# Redesigning a nanobody against a bacterial MIP18 family-like protein

The target was a bacterial MIP18 family-like domain-containing protein.

Target sequence: MDQNDPKADIIEALKQVYDPEIPVNIHDLGLIYDIDVDDGGKARILMTLTAPACPVAGILPGQVEQAAKAVEGISDAEVELVWDPPWSQERMSEEARLQLGLM

Starting nanobody: QVQLQESGGGLVQAGGSLRLSCAASGSISSIFLMGWYRQAPGKEREFVAGIFRGGLTLYADSVKGRFTISRDNDTVYLQMNSLKPEDTAVYYCAALQVDTGNKNEIYFYWGQGTQVTVSS

Structure prediction before any mutation:
């Protein structure tokens, strides 16, 4: 089977993290823009939110950080919240669109 | 359960406007998305516009810039401007509800449909 792939493992962990208002995990919703893991096992995750709402901005990045830190081989995780490019509905995966009845 | 009461359809000339409304009642606390779908004769039902509980709106490409969805409490509105003959369809209000104990169960509730006819 496949070798350990810490980026792929982080993606699987992030599929368990849900948006508090949209019942879709944040990977399928398209909130994760980039994942980088350095040689020392430090993850850097670039993400956005569907809107710049204050309560979600204070909660969801911390959940992403904790989910990434729980992955074997990850020593630390840093999450950066970005707004450019802004999230748009085109970022949702086909699975998310089907789940929400948008197709 | 959830009941949806729609109104606002009718006959209008191309370029005109209509406003649809849909009031939701019943067990509505776990509705996460309300919106509109449409079905033209001989075609499959298609998504038109939706609004999430938090206010995020979604639109089909074919209606962007012409249609606006909005919500006031448990009533959603679809303002349809610059109507075209291809917008002719039965418009259905929909509400999507998540089972509080199982995020894999999404229930669709449908209104009775309201006819929108756009003449050239």
């Amino acid at each position: 089977m496949d070798q350990n792939d810490p980026k792929a493992d982080i993606i699987e962990a992030l599929k368990q993290v849900y948006d508090p208002e949209i019942p879709v995990n944040i990977h399928d919703l398209g909130l994760i823009y980039d994942i980088d893991v350095d040689d020392g096992g430090k993850a850097r995750i670039l993400m956005t939110l569907t809107a710049p709402a204050c309560p979600v901005a204070g909660i969801l990045p911390g959940q992403v950080e904790q989910a990434a830190k729980a992955v074997e081989g990850i020593s630390d995780a840093e999450v950066e919240l970005v707004w450019d490019p802004p999230w748009s509905q085109e970022r949702m995966s086909e699975e998310a669109r089907l789940q929400l009845g948008l197709m | 359960q959830v009941q949806l009461q729609e109104s606002g359809g009718g006959l209008v000339q191309a370029g005109g406007s209509l406003r649809l409304s849909c009031a939701a009642s019943g067990s509505i606390s776990s509705i996460f998305l309300m919106g509109w779908y449409r079905q033209a004769p001989g075609k499959e039902r298609e998504f038109v516009a939706g609004i999430f509980r938090g206010g995020l709106t979604l639109y089909a490409d074919s209606v962007k810039g012409r249609f606006t969805i909005s919500r006031d409490n448990d009533t959603v509105y679809l303002q349809m401007n610059s109507l075209k003959p291809e917008d002719t369809a039965v418009y259905y209000c929909a509400a999507l509800q998540v089972d509080t104990g199982n995020k894999n169960e999404i229930y669709f509730y449908w209104g009775q449909g309201t006819q929108v006819t756009v003449s050239s």

All structures and binding effects here were predicted by computer rather than measured.

## Step 1: L58→Y

The first substitution put tyrosine in place of the nanobody's L58 (numbering is sequential along each chain), a CDR2 residue resting against target Q89, M92 and L102. The variant was predicted to bind far more weakly than the starting design and was dropped. No reliable binding pose emerged, perhaps because the aromatic ring was too large for the space.

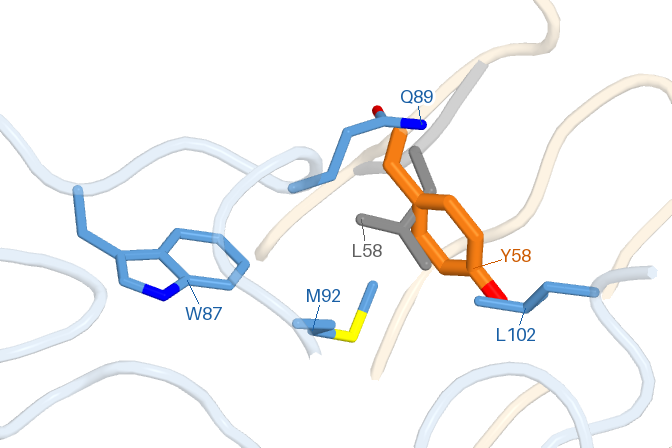
L58→Y, with the old side chain in gray, the new one in orange and target W87, Q89, M92 and L102 in blue, overlaid on the earlier pose. The close-ups each come from a single predicted structure, whose polar contacts are dashed; only those that persist from model to model count as bonds in the text.

## Step 2: L96→M

In CDR3, L96 lay against target L100. Changing it to methionine left predicted binding about the same, so leucine stayed. Methionine also reached L100, as suits a flexible hydrophobic side chain of similar size.

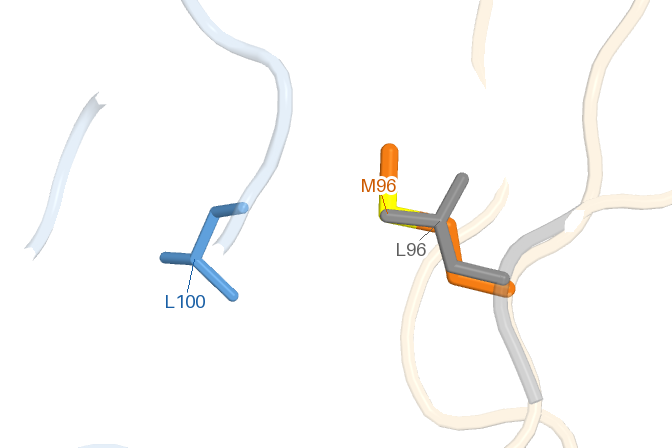
L96→M beside target L100.

## Step 3: L56→P

Proline replaced L56 in CDR2, which touched target T50 and W87. This design came out ahead in the prediction and became the running best.

P56 kept both contacts and added target A51. Elsewhere, nanobody F32, F52 and I106 gained contacts with target I22, L100 and P23, respectively. Nanobody L58 lost target M92, and D61 no longer sat near the like-charged target E90. Proline's rigid ring may have settled the loop into a shape that seated the whole nanobody better.

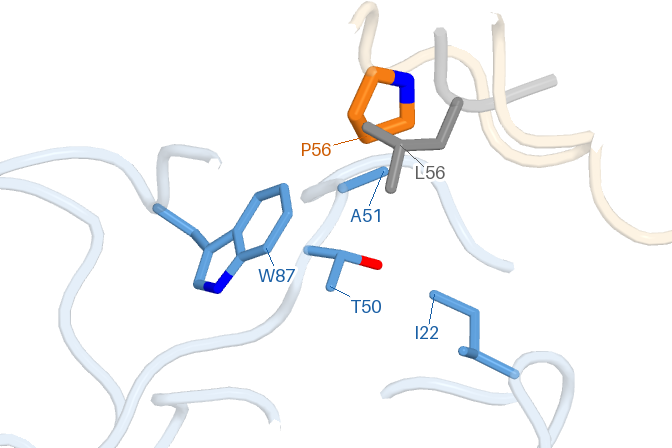
L56→P among target I22, T50, A51 and W87.

## Step 4: L58→E

L58, now contacting target Q89 and L102, was changed to glutamate. The predicted effect was strongly negative, and leucine was retained. The complex could not be modelled with confidence. Burying a charge against L102 would probably be costly, and together with the tyrosine result this suggested a need for a medium-sized hydrophobic residue.

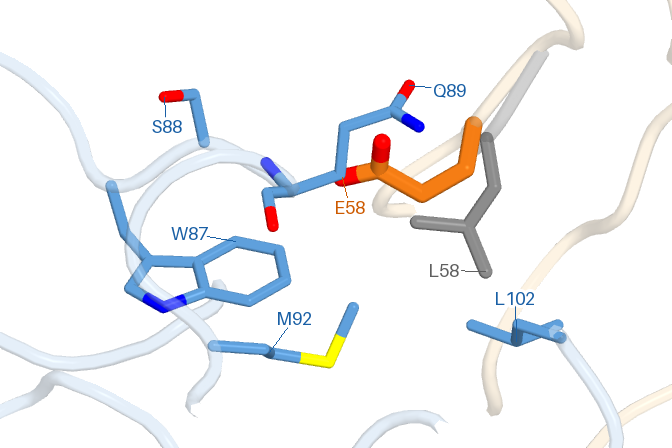
L58→E overlaid on the earlier pose, near target Q89, M92 and L102.

## Step 5: L96→I

L96, still against target L100, was swapped for its isomer isoleucine. The variant came out far behind in the prediction and was discarded. It had no dependable pose. Unlike leucine and methionine, isoleucine branches right next to the backbone, which may have crowded its neighbors or distorted the base of CDR3.

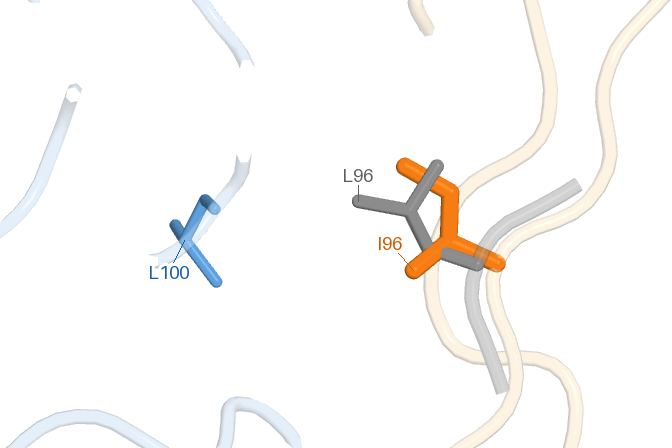
L96→I next to target L100.

## Step 6: G54→A

G54 in CDR2 only grazed target E21 and A51. Alanine here was expected to enhance affinity, and it joined P56 in the running best. A54 brushed the same residues plus target T50, too little to explain the gain. A backbone less flexible than glycine's may have steadied the loop.

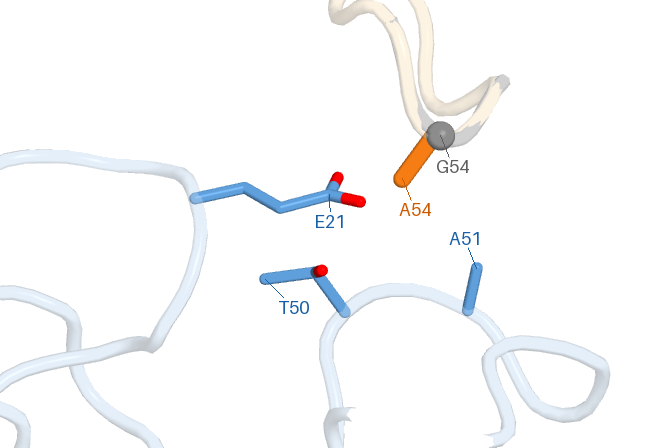
G54→A with target E21, T50 and A51.

## Step 7: F32→I

Isoleucine replaced F32 in CDR1, whose ring lay against target I22, P23 and L100. The variant was predicted to bind much more weakly, so phenylalanine remained. No convincing complex was found. The shorter, branched side chain probably could not span this hydrophobic patch as the broad ring had.

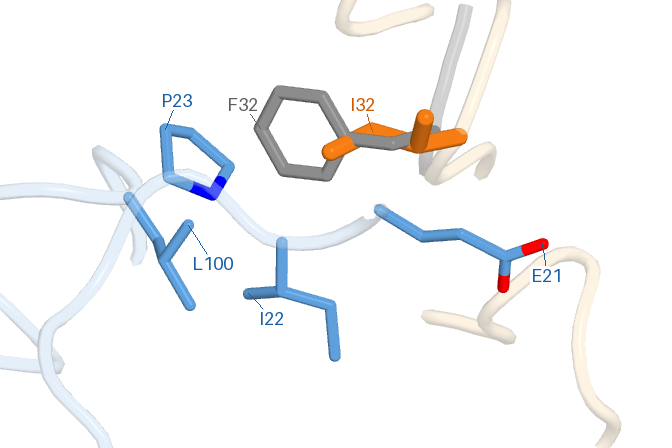
F32→I facing target E21, I22, P23 and L100.

## Step 8: N104→G

N104 in CDR3 leaned on target Y18 and made a hydrogen bond to it. Its replacement with glycine was inferior by the score and was not kept. G104 lost both interactions and merely skimmed target P23, so the Y18 contact seemed to matter in this design.

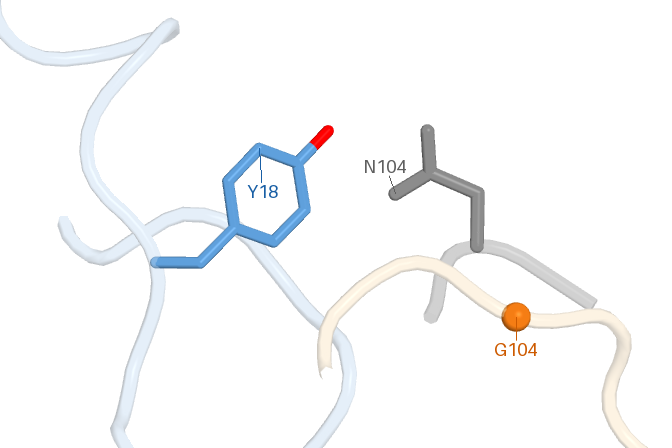
N104→G beside target Y18.

## Step 9: I106→V

I106, a CDR3 residue in contact with target P23, was shortened to valine. This was expected to reduce affinity, and isoleucine stayed. V106 made only glancing contact with target P23 and Q99, suggesting that the extra carbon was needed to fit snugly against the proline ring.

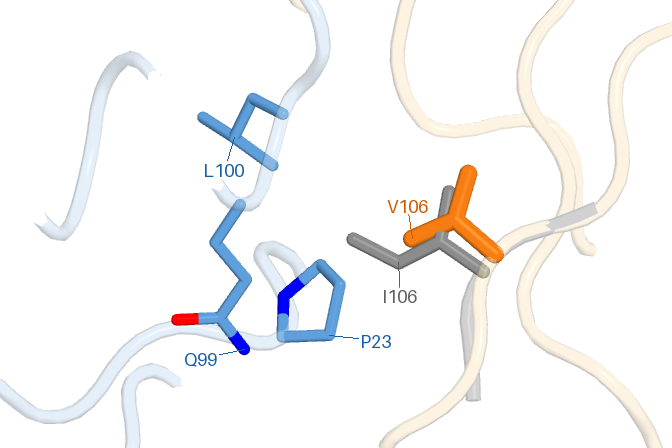
I106→V near target P23, Q99 and L100.

## Step 10: P56→K

Lysine took the place of P56, which nestled against target T50, A51 and W87. The variant fell far behind in the prediction, leaving proline in place. Its pose was uncertain, but a long, charged chain would plausibly fit poorly on a largely nonpolar patch that had accommodated leucine and proline.

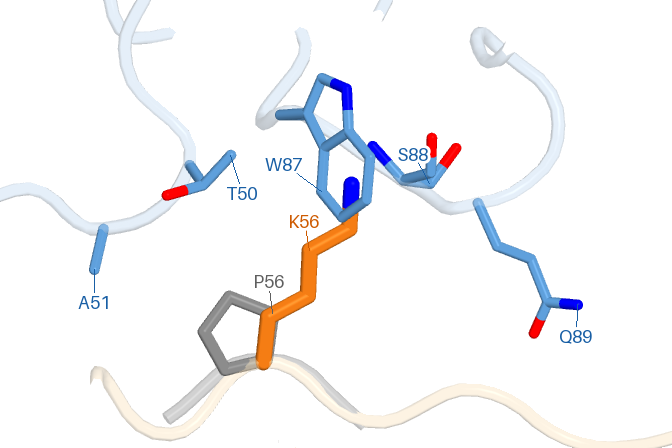
P56→K overlaid on the earlier pose, near target T50, A51 and W87.

## Step 11: R53→G

R53 in CDR2 made only light contact with target E21. With glycine there, the nanobody was predicted to bind more weakly, and the substitution was dropped. G53 still grazed E21, so the contacts did not explain the loss. A looser loop or the removal of a positive charge near the glutamate could have been responsible.

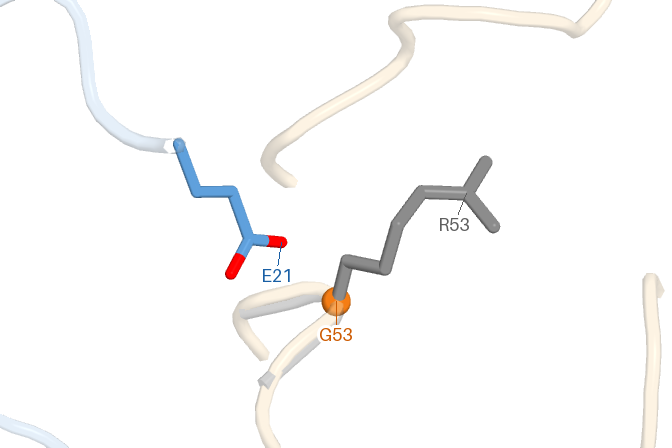
R53→G next to target E21.

## Step 12: P56→R

P56, on target T50, A51 and W87, was next changed to arginine. The result was far inferior by the score and was set aside. As with lysine, there was no trustworthy pose. Arginine probably brought the same problems of length and charge, while also giving up proline's hold on the backbone.

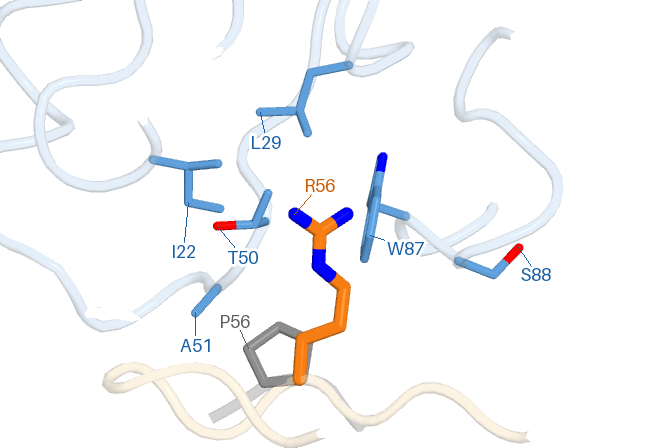
P56→R overlaid on the earlier pose, among target I22, T50, A51 and W87.

## Step 13: V98→A

V98 in CDR3, which pressed on target P23, was trimmed to alanine. The variant was predicted to bind more tightly and became the running best, carrying P56 and A54 with it. A98 still reached P23, and nanobody F108 gained a contact with target L100. The smaller side chain may have let CDR3 settle more closely onto the target.

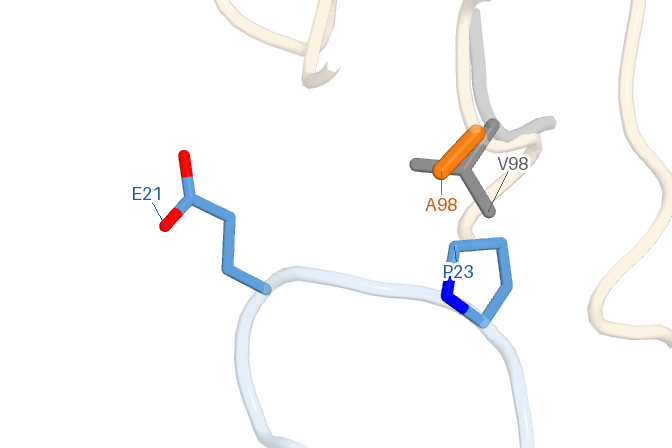
V98→A with target E21 and P23.

## Step 14: N102→I

N102 in CDR3 had no consistent contact with the target. Isoleucine there made no clear difference to predicted affinity and was not adopted. It found no lasting partner either, so the added hydrophobic surface presumably had nothing on the target to cover.

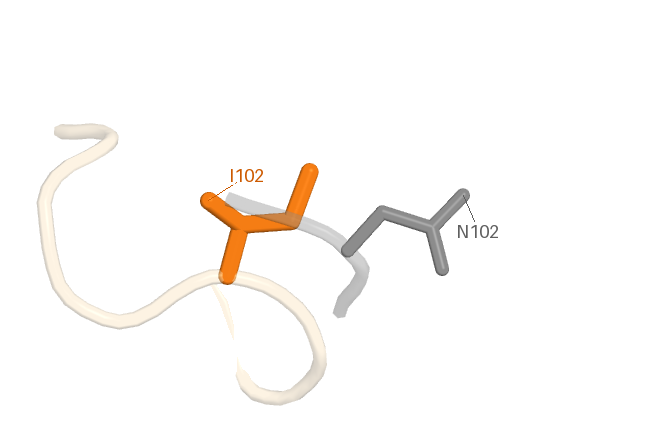
N102→I, with no target residue close enough to draw.

## Step 15: N104→G

Glycine again replaced N104, which in the current running best only brushed target Y18. This time the prediction came out about level, and asparagine stayed. G104 lightly touched target Y18, P23 and Q99. With the hydrogen bond of step 8 already absent, there was probably little to lose: a substitution's cost can depend on the design around it.

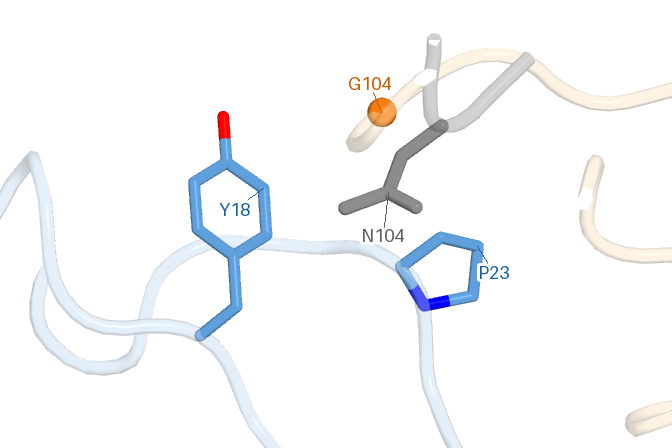
N104→G near target Y18 and P23.

## Step 16: D99→S

D99, another CDR3 residue without a stable target contact, became serine. The predicted effect was neutral, and the running best stood. Serine did not engage the target either, suggesting that the negative charge here mattered little to the interface.

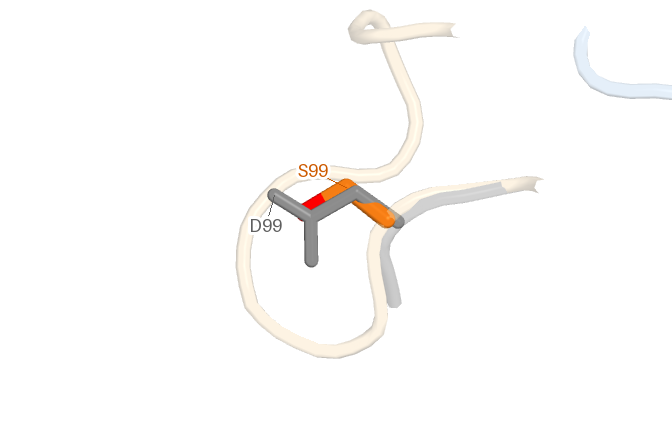
D99→S, with no target residue near enough to show.

## Step 17: L96→G

Glycine removed the side chain of L96, which rested on target L100. Predicted binding was about unchanged, and leucine was kept. G96 had no steady target contact, and nanobody F108 lost its contact with target G101, so the contacts did not explain the tolerance. Although the variants arose in different designs, the methionine, isoleucine and glycine results suggested that an awkward shape here cost more than an empty space.

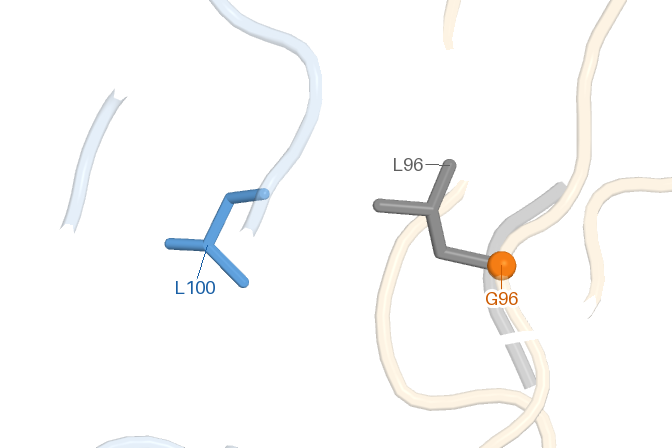
L96→G beside target L100.

## Step 18: R53→K

R53, still just touching target E21, was exchanged for lysine. The two designs were comparable by the score, so arginine remained. K53 made similarly faint contact with E21. Unlike glycine, lysine preserved both the positive charge and ordinary backbone stiffness, either of which could account for the difference.

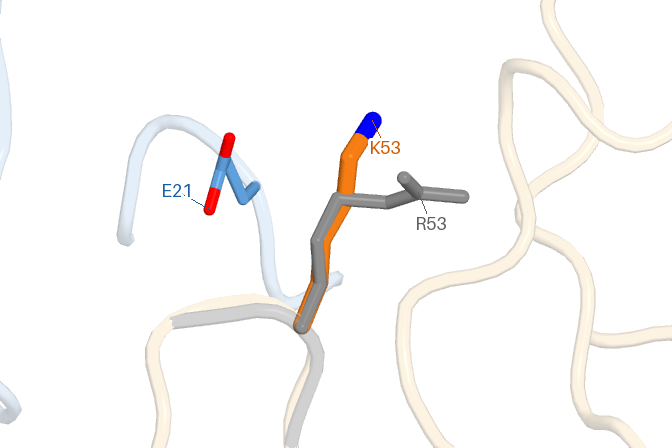
R53→K beside target E21.

## The final design

The best design overall came from step 13 and combined G54→A, L56→P and V98→A. It was predicted to bind far more tightly than the starting nanobody, with a confidently modelled interface.

Final sequence: QVQLQESGGGLVQAGGSLRLSCAASGSISSIFLMGWYRQAPGKEREFVAGIFRAGPTLYADSVKGRFTISRDNDTVYLQMNSLKPEDTAVYYCAALQADTGNKNEIYFYWGQGTQVTVSS

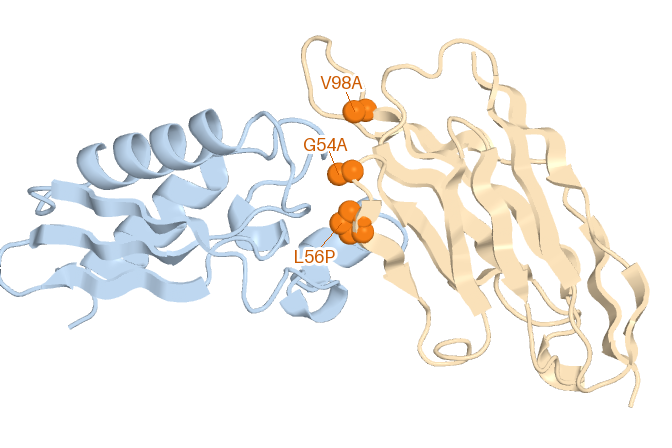
The final complex, with the target in pale blue, the nanobody in pale orange and the substituted side chains as orange spheres.

## What this target wants from a binder

The predictions favor a closely fitted, mostly hydrophobic interface. Nanobody F32 and F52 bridged target I22 and L100, while F32, A98 and I106 gathered around target P23. P56 covered target T50 and W87, and F47, L58 and F108 lined the target stretch from L100 to L102. Polar contacts, which no substitution tested, came from hydrogen bonds between Y37 and the target G101 backbone and between the Y59 backbone and target Q89, plus a salt bridge from K64 to target E90.

On the nanobody, the predictions favor an aromatic ring at 32, proline at 56, leucine at 58, isoleucine at 106, alanine at 54 and 98, and arginine or lysine over glycine at 53. Positions 99 and 102 appeared tolerant, and N104 seemed to matter when it could hydrogen-bond to target Y18. They weigh most heavily against long, charged residues at 56, tyrosine or glutamate at 58, and isoleucine at 32 or 96.